Biochemist: The target is a DUF3168 domain-containing protein from Weeksellaceae.

Target sequence: MRNSVIEAKQWIYNELKNGGVGSIITGDLYKDFRPAGSTKEDVVVNAITINSTFFQTGAFNVNCYVPYLKVKINAIDQNVPNEIRLKAVSDKVKPILERKFTDKYNVDIEFEQTIMDGNDCYINFRLKLNAFNNN

Starting binder: MKHKSKKFKKDVKKYMKMARKIIKKVEQGDMKKVKKLVKKLMKKISKNPEASKVTKTFIDLIYLNVEYSKSKDLKKEIIFNMEHLLFLLKKEL

Predicted structure:
């Protein structure tokens, strides 16, 4: 029996929850969407793909949202990344997901990048997941 | 709770040494030796009645990946999965 993308997304969510991510962020941990208009630090898991090979392999995102700092540059307010908080959330998240081994799957981080998307600033962790197909 | 025998614990340590040797051969690029060693390790673990189903399943999947995968990242995948096997074997001790 093959694992669904919904199940694998839940595994990643559970790893983050059990790893204590909620204890250091101002918002919460979510699957797919955070509350519209959130001004909090939120961590969001979403799925990209899962395939049907010998190892069931999937791609997932974990996005760590941190509100911008407002800084005056030449008397104009600018949105800049809050690198202190981005690093703090990343330092909590990365060890949970990096080289994670379990009895049913493994997870690793393929890359990370900081994304500035309009009013949102977040670190994206791109994950690779392998699942054991034999139930 | 079932206790694992002294012989089994010695066998697991031998399997772990084989897994580390496989990693070294991948790093050296000796993929012919890698294929032979993975097959040998898979057979040894599969024949051991005290080895867990999870460990047996995982080594079988690694063997199939080594034999049939066309991934450009196969060497990295073998190393990562051998490290995962080491994790599972440590749990058997």
């Amino acid at each position: 029996m093959r694992n669904s993308v919904i199940e694998a997304k839940q595994w990643i969510y559970n790893e983050l929850k059990n790893g204590g991510v909620g204890s250091i962020i101002t918002g919460d941990l979510y699957k797919d969407f955070r509350p519209a208009g959130s001004t909090k630090e939120d961590v969001v898991v979403n799925a990209i793909t899962i395939n049907s090979t010998f190892f069931q392999t999937g791609a997932f995102n974990v996005n760590c949202y941190v509100p911008y700092l407002k800084v005056k540059i030449n008397a104009i307010d600018q949105n800049v990344p809050n690198e202190i908080r981005l690093k703090a959330v990343s330092d909590k998240v990365k060890p949970i997901l990096e080289r994670k081994f379990t009895d049913k799957y493994n997870v690793d981080i393929e890359f990370e990048q900081t994304i500035m998307d309009g009013n949102d600033c977040y670190i994206n962790f791109r994950l690779k997941l392998n699942a054991f197909n034999n139930n | 709770m079932k206790h694992k025998s002294k012989k089994f614990k010695k066998d697991v340590k031998k399997y772990m040494k084989m897994a580390r040797k496989i990693i070294k051969k991948v790093e050296q690029g000796d993929m012919k030796k890698v294929k032979k060693l993975v097959k040998k390790l898979m057979k040894k673990i599969s024949k051991n009645p005290e080895a867990s189903k999870v460990t047996k399943t995982f080594i079988d999947l690694i063997y199939l990946n080594v034999e049939y995968s066309k991934s450009k990242d196969l060497k990295k995948e073998i190393i990562f999965n051998m490290e995962h096997l080491l994790f599972l074997l440590k749990k058997e001790l």

Structural biologist: Nothing here is measured, so every structure and every effect on binding is a computed prediction.

Biochemist: What happens with Phe58Tyr in the binder's third helix?

Structural biologist: Predicted binding stays about the same. Either ring rests against the target's Phe55 and Phe132. The tyrosine adds a hydrogen bond to target Asn106, but binder Asn81 loses its own bond to that residue, so the gain and loss may cancel. The starting design remains the baseline.

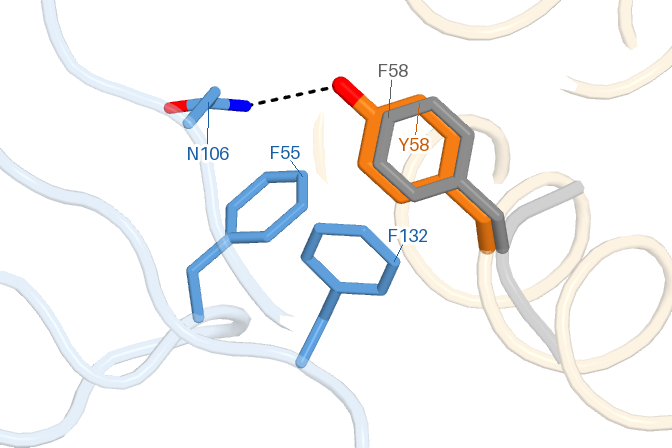
Phe58Tyr is shown with target Phe55, Asn106 and Phe132, with the old side chain in gray, the new one in orange and target residues in blue. Each close-up shows one of several predicted models, with close polar atoms joined by dashes; only those that persist from model to model count as bonds in the text.

Biochemist: What about shrinking two side chains on that helix, with Val54Gly and Phe58Leu?

Structural biologist: That mutant scores about level with the baseline, and neither swap is kept. Binder position 54 leaves the target's Asp103 and only grazes its Phe132, while Leu58 holds on to target Phe55 but not Phe132. The binder's Thr57 now meets Phe132, which could make up for some of the lost packing.

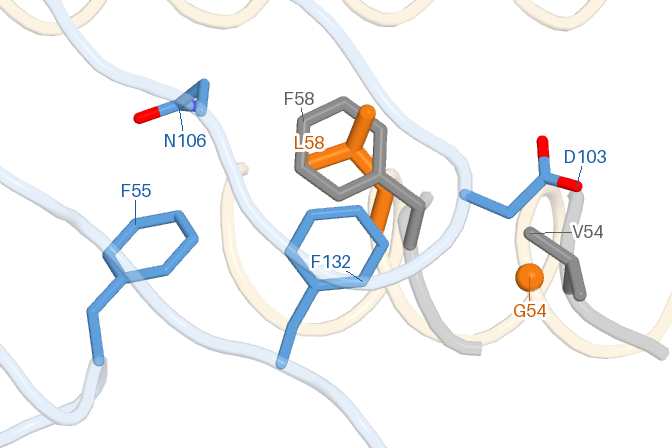
Val54Gly and Phe58Leu appear beside target Phe55, Asp103, Asn106 and Phe132.

Biochemist: And Phe80Leu, on the binder's fourth helix?

Structural biologist: It is predicted to bind about as well, so Phe80 stays. The ring spans the target's Arg99, Phe101, Asn106 and Asp108, whereas leucine reaches only Phe101 and Asp108. A smaller hydrophobic side chain apparently supplies enough of the packing that matters here.

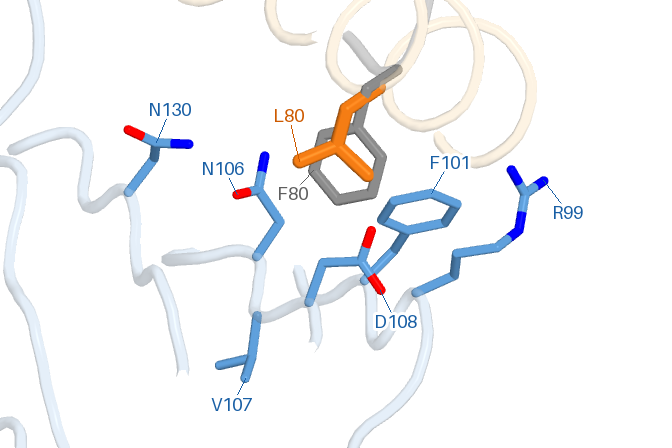
Phe80Leu is drawn with target Arg99, Phe101, Asn106 and Asp108.

Biochemist: How does Leu61Phe fare, back on the third helix?

Structural biologist: This swap is predicted to boost binding, and the mutant becomes the baseline. Leucine lies against the target's Phe55 and Phe132; phenylalanine keeps both and extends to its Asn130. A broad aromatic face probably suits those two target rings. The gain comes even though binder Phe58 and Asn65 lose touch with target Phe55, and binder Leu64 with target Phe54.

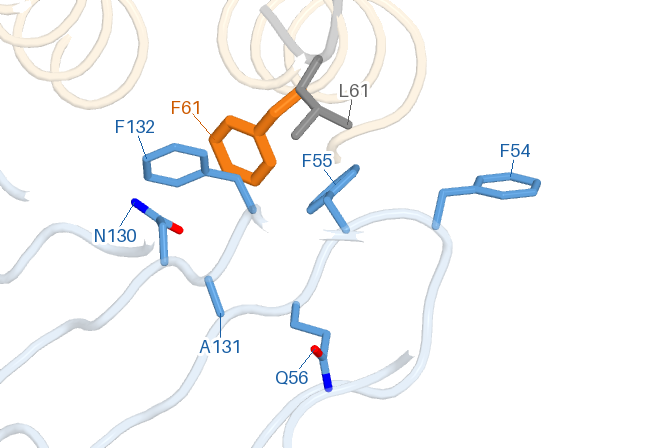
Leu61Phe is shown among target Phe54, Phe55, Asn130 and Phe132.

Biochemist: What does Leu88Gly do in the fourth helix?

Structural biologist: It is predicted to diminish binding, so we keep the leucine. Leu88 only brushes the target's Thr102 and Asp103, and glycine makes no lasting contact. Binder Asn65 regains target Phe55, but target Asp103 loses both its packing with binder Val54 and its salt bridge with binder Lys91. Leu88 may hold those neighbors in place, and glycine also tends to loosen a helix.

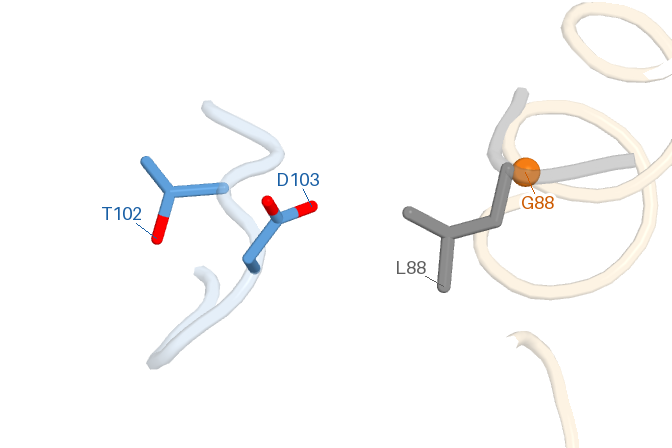
Leu88Gly appears near target Thr102 and Asp103.

Biochemist: And Val54Met in the third helix?

Structural biologist: That scores far below the baseline and is dropped. Valine and methionine both sit against the target's Asp103, so the contacts don't explain the fall. Since glycine is tolerated here alongside Phe58Leu, limited room for a long side chain is one possibility.

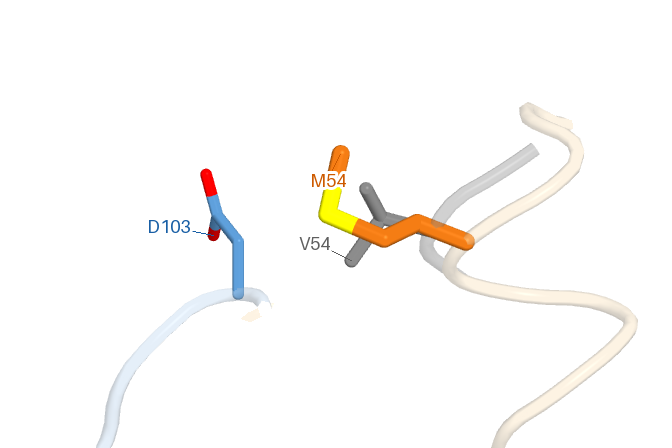
Val54Met is drawn next to target Asp103.

Biochemist: What comes of Phe87Trp in the fourth helix?

Structural biologist: The mutant is predicted to bind better and takes over as the baseline. Just before the swap, Phe87 leans only on the target's Phe101, while tryptophan covers both Phe101 and Thr102. Its larger ring system likely makes fuller use of this target loop.

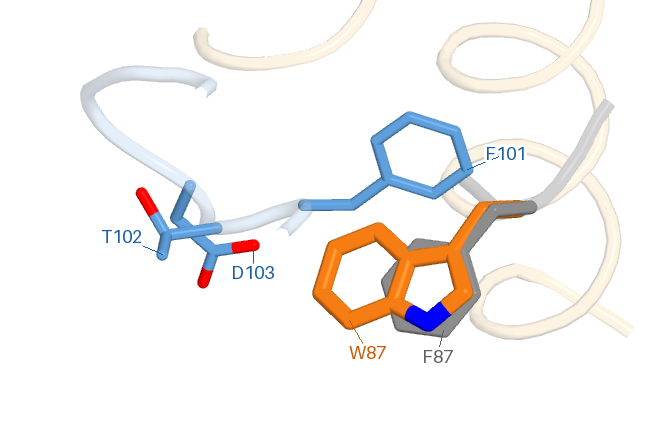
Phe87Trp is shown with target Phe101, Thr102 and Asp103.

Biochemist: A turn farther along, does Lys91Arg change anything?

Structural biologist: Predicted binding is essentially unchanged, and Lys91 stays. Both side chains form a salt bridge with the target's Asp103, which suggests that either positive group serves this exchange of charges equally well.

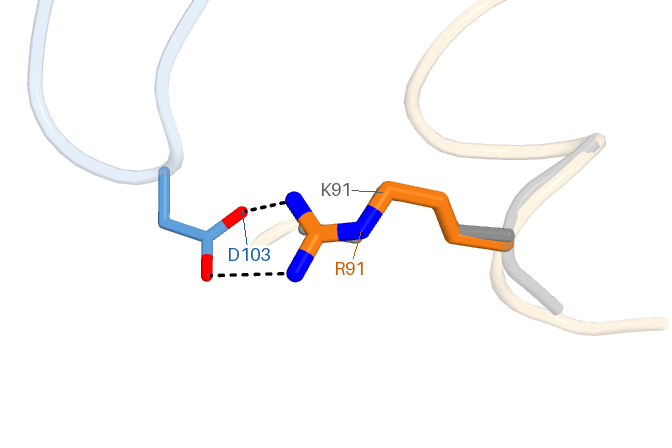
Lys91Arg appears with target Asp103.

Biochemist: What about Asn81Arg on the same helix?

Structural biologist: It is predicted to bind far worse, so Asn81 is retained. The asparagine hydrogen-bonds to the target's Asn106. Arginine bonds to target Asn130 instead, and binder Phe61 loses its contact with that residue. My reading is that a long, charged side chain fits poorly where a short amide sat, and disturbs the packing next door.

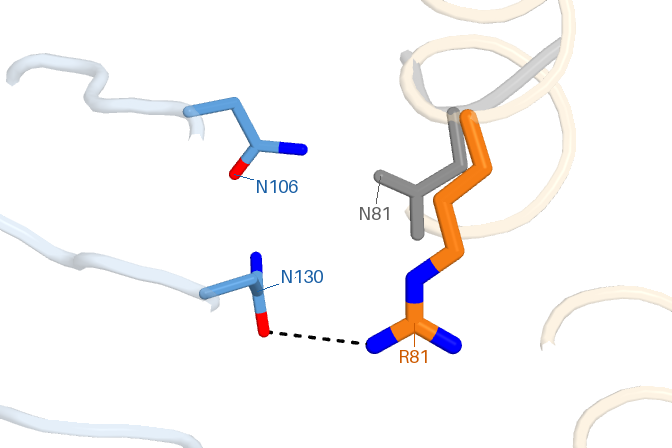
Asn81Arg is drawn with target Asn106 and Asn130.

Biochemist: How about Asn65Met in the third helix?

Structural biologist: This one scores above the baseline and is carried forward. Asn65 hardly reaches the target's Phe55, but methionine settles against it. A flexible, nonpolar side chain is plausibly a better partner for that aromatic ring than a short polar one.

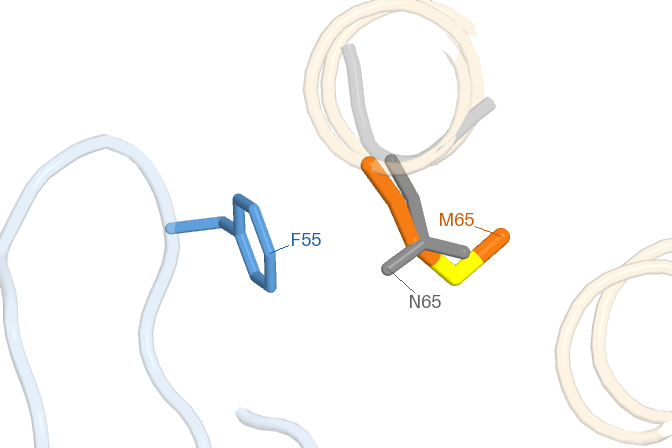
Asn65Met is shown beside target Phe55.

Biochemist: Suppose Thr57Trp in the third helix is paired with Glu83Asp in the fourth?

Structural biologist: Together they are predicted to boost binding, and both enter the baseline. Where Thr57 touches the target's Phe132, tryptophan lies against Asn133 and Asn135 at the end of the target chain. Asp83 preserves the glutamate's salt bridge to target Arg99 and its contact with Phe101, and binder Leu64 picks up target Phe55. The contacts change more at position 57, but neither swap appears alone, so the credit belongs to the pair.

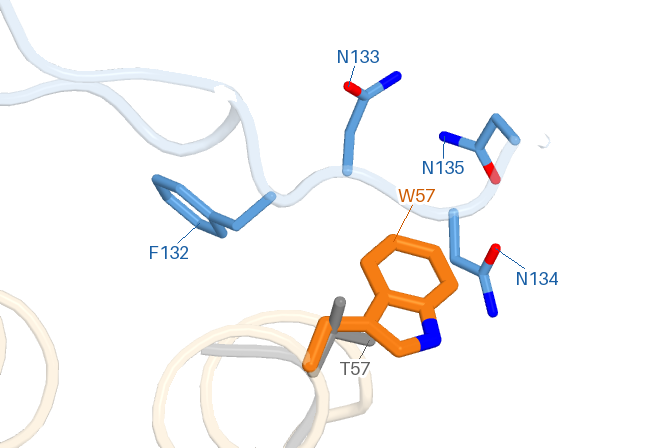
Thr57Trp appears with target Phe132, Asn133, Asn134 and Asn135.

Biochemist: What is the effect of Asp73Gln, in the loop between those helices?

Structural biologist: The mutant scores about the same as the baseline and isn't adopted. Neither residue has a stable contact with the target, which may be why removing the charge matters so little.

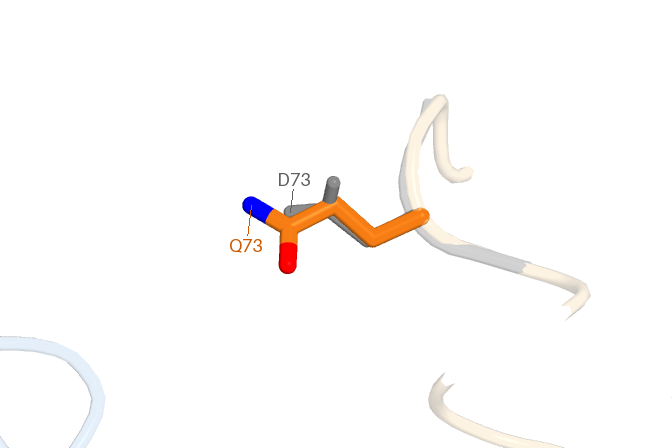
Asp73Gln is shown with no target residue close enough to draw.

Biochemist: And Glu27Lys in the first helix, together with Phe58Leu?

Structural biologist: The pair is predicted to bind worse, so the baseline stands. Binder position 27 doesn't engage the target in either form, and Leu58 still touches target Phe132 as the ring did. The surroundings shift, though. The binder's Trp57, Phe61 and Leu64 gain contacts with the target's Phe55, Thr57 and Phe54, respectively. Meanwhile its Val54, Met65 and Tyr68 lose theirs with target Asp103, Phe55 and Phe54. That suggests a less favorable seating of the third helix, but this mutant can't separate the two swaps.

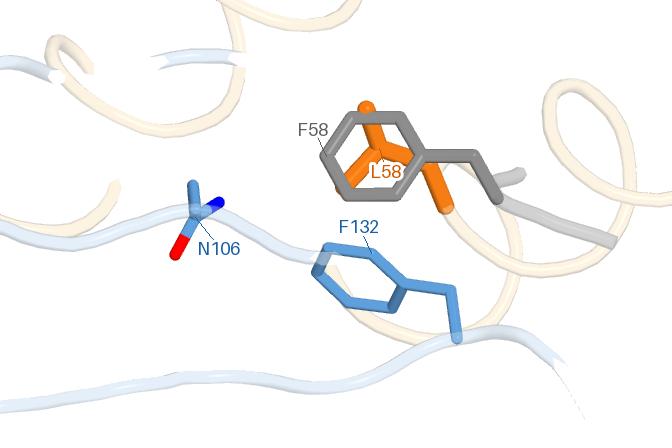
Phe58Leu from the paired swap is drawn with target Asn106 and Phe132.

Biochemist: What does Lys35Arg do in the second helix?

Structural biologist: It makes no appreciable difference to predicted binding, and Lys35 remains. The positive charge is conserved, and neither side chain is in steady reach of the target.

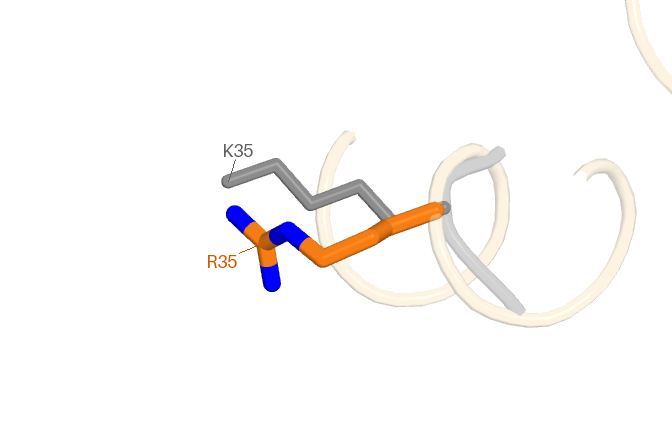
Lys35Arg appears without any target residue near enough to be included.

Biochemist: Returning to the fourth helix, what about Phe80His?

Structural biologist: That swap is predicted to diminish binding and is set aside. Histidine keeps the contacts with the target's Asn106 and Asp108 and adds a hydrogen bond to Asn106, but it gives up Arg99 and Phe101. Leucine, in the earlier mutant, also loses Arg99 yet keeps Phe101, at no evident cost. I infer that hydrophobic cover for target Phe101 is worth more than the extra hydrogen bond.

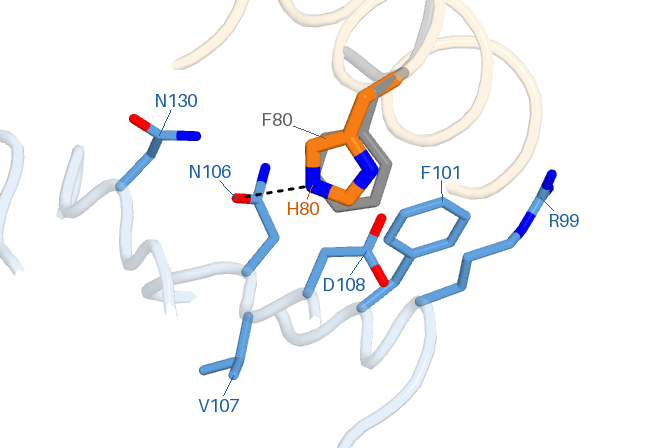
Phe80His is shown among target Arg99, Phe101, Asn106 and Asp108.

Biochemist: How does Phe58Leu behave on its own?

Structural biologist: It scores below the baseline, so Phe58 stays. The ring touches the target's Phe132, while leucine has no persistent target contact. Binder Val54 moves from target Asp103 to Phe132, and binder Trp57 also meets Phe132, but binder Phe61 loses that ring and Met65 loses target Phe55. So this swap carries a predicted cost without Glu27Lys. It is neutral alongside Val54Gly in the starting design, which suggests that the need for a ring depends on the neighbors.

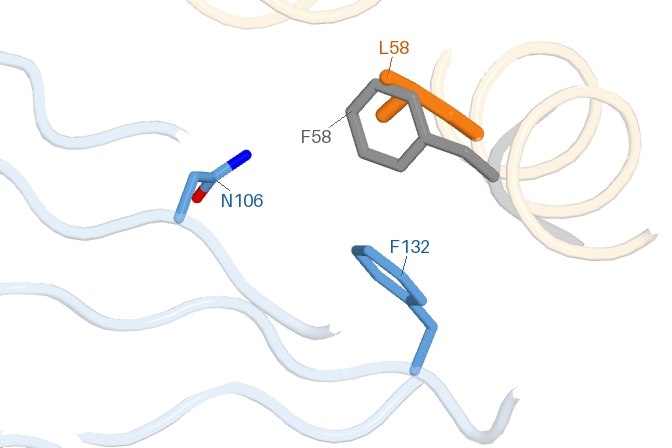
The single swap Phe58Leu appears with target Asn106 and Phe132.

Biochemist: And Phe61Val, one turn along?

Structural biologist: It is predicted to diminish binding sharply, and the baseline is unchanged. Phenylalanine spans the target's Phe55, Asn130 and Phe132, whereas valine reaches just Phe54 and Phe55. Nearby, binder Trp57 slips from target Asn133 to Phe132, binder Leu64 shifts from target Phe55 to Phe54, and binder Ser69 loses Phe55. Both leucine and valine score below phenylalanine here, so the site seems to want a large ring. Valine's branched shape is also less suited to a helix.

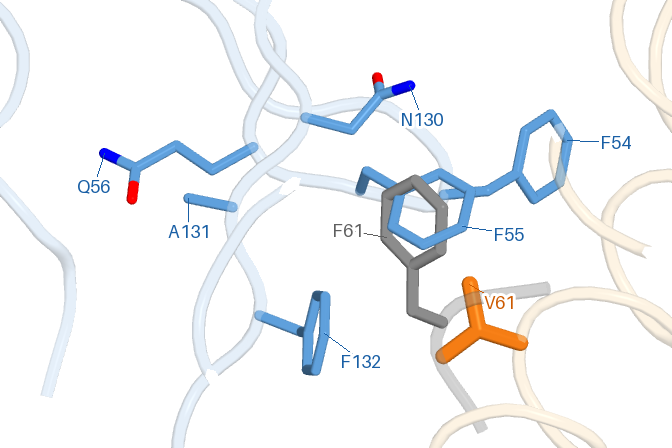
Phe61Val is drawn with target Phe54, Phe55, Asn130 and Phe132.

Biochemist: What happens with His84Ser in the fourth helix?

Structural biologist: The mutant is predicted to bind far worse and is not kept. Histidine nestles against the target's Phe101, Asn106 and Phe132, and hydrogen-bonds to Asn106 and the backbone of Thr102. Serine retains Phe101 and the bond to Asn106, but loses Phe132 and the backbone bond. Among other shifts, binder Phe61 also loses target Phe132, which binder Val54 now touches. Serine is probably too short to tie those two target loops together.

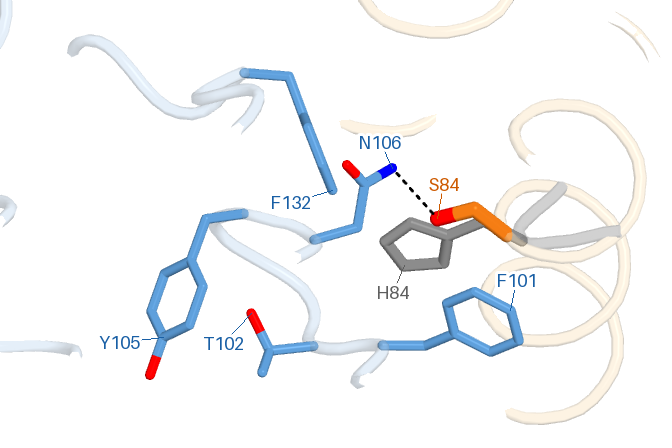
His84Ser is shown with target Phe101, Thr102, Tyr105, Asn106 and Phe132.

Biochemist: Which design is best overall, then?

Structural biologist: It is the one carrying Thr57Trp, Leu61Phe, Asn65Met, Glu83Asp and Phe87Trp. It is predicted to bind far better than the starting design, and its interface is modelled with confidence.

Final binder: MKHKSKKFKKDVKKYMKMARKIIKKVEQGDMKKVKKLVKKLMKKISKNPEASKVTKWFIDFIYLMVEYSKSKDLKKEIIFNMDHLLWLLKKEL

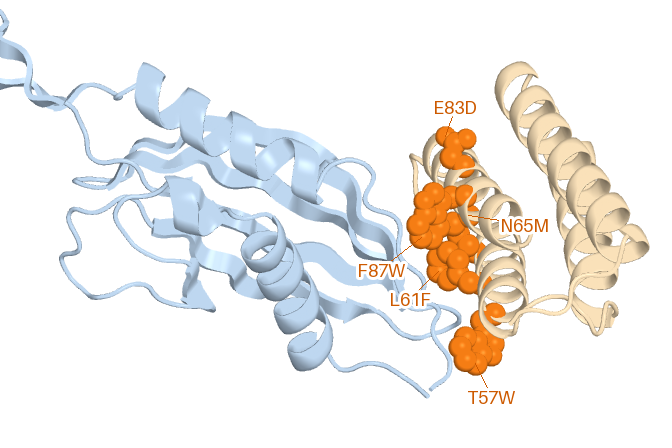
The whole final complex shows the target in pale blue and the binder in pale orange, with side chains that differ from the start as orange spheres.

Biochemist: So what does this target want from a binder?

Structural biologist: The predictions favor two helices that cover the target's phenylalanines, with a few well-placed polar groups. On the binder's third helix, that means an aromatic ring at 61 against target Phe55 and Phe132, supported by a ring at 58 and a nonpolar methionine at 65. Tryptophan at 57 is favored in combination with aspartate at 83.

On the fourth helix, they favor histidine at 84 for both packing and hydrogen bonding, a short amide at 81 for target Asn106, and a hydrophobic residue at 80 and tryptophan at 87 against target Phe101. Salt bridges link binder Glu77, Asp83 and Lys91 to target Lys128, Arg99 and Asp103, respectively, though no swap removes those charges to test their worth.

The changes to avoid, by these predictions, are shrinking binder residues 61 or 84, shrinking 58 in the final setting, and placing methionine at 54, arginine at 81, histidine at 80 or glycine at 88. A new hydrogen bond brings no predicted gain in these mutants when it costs an existing bond or hydrophobic contact.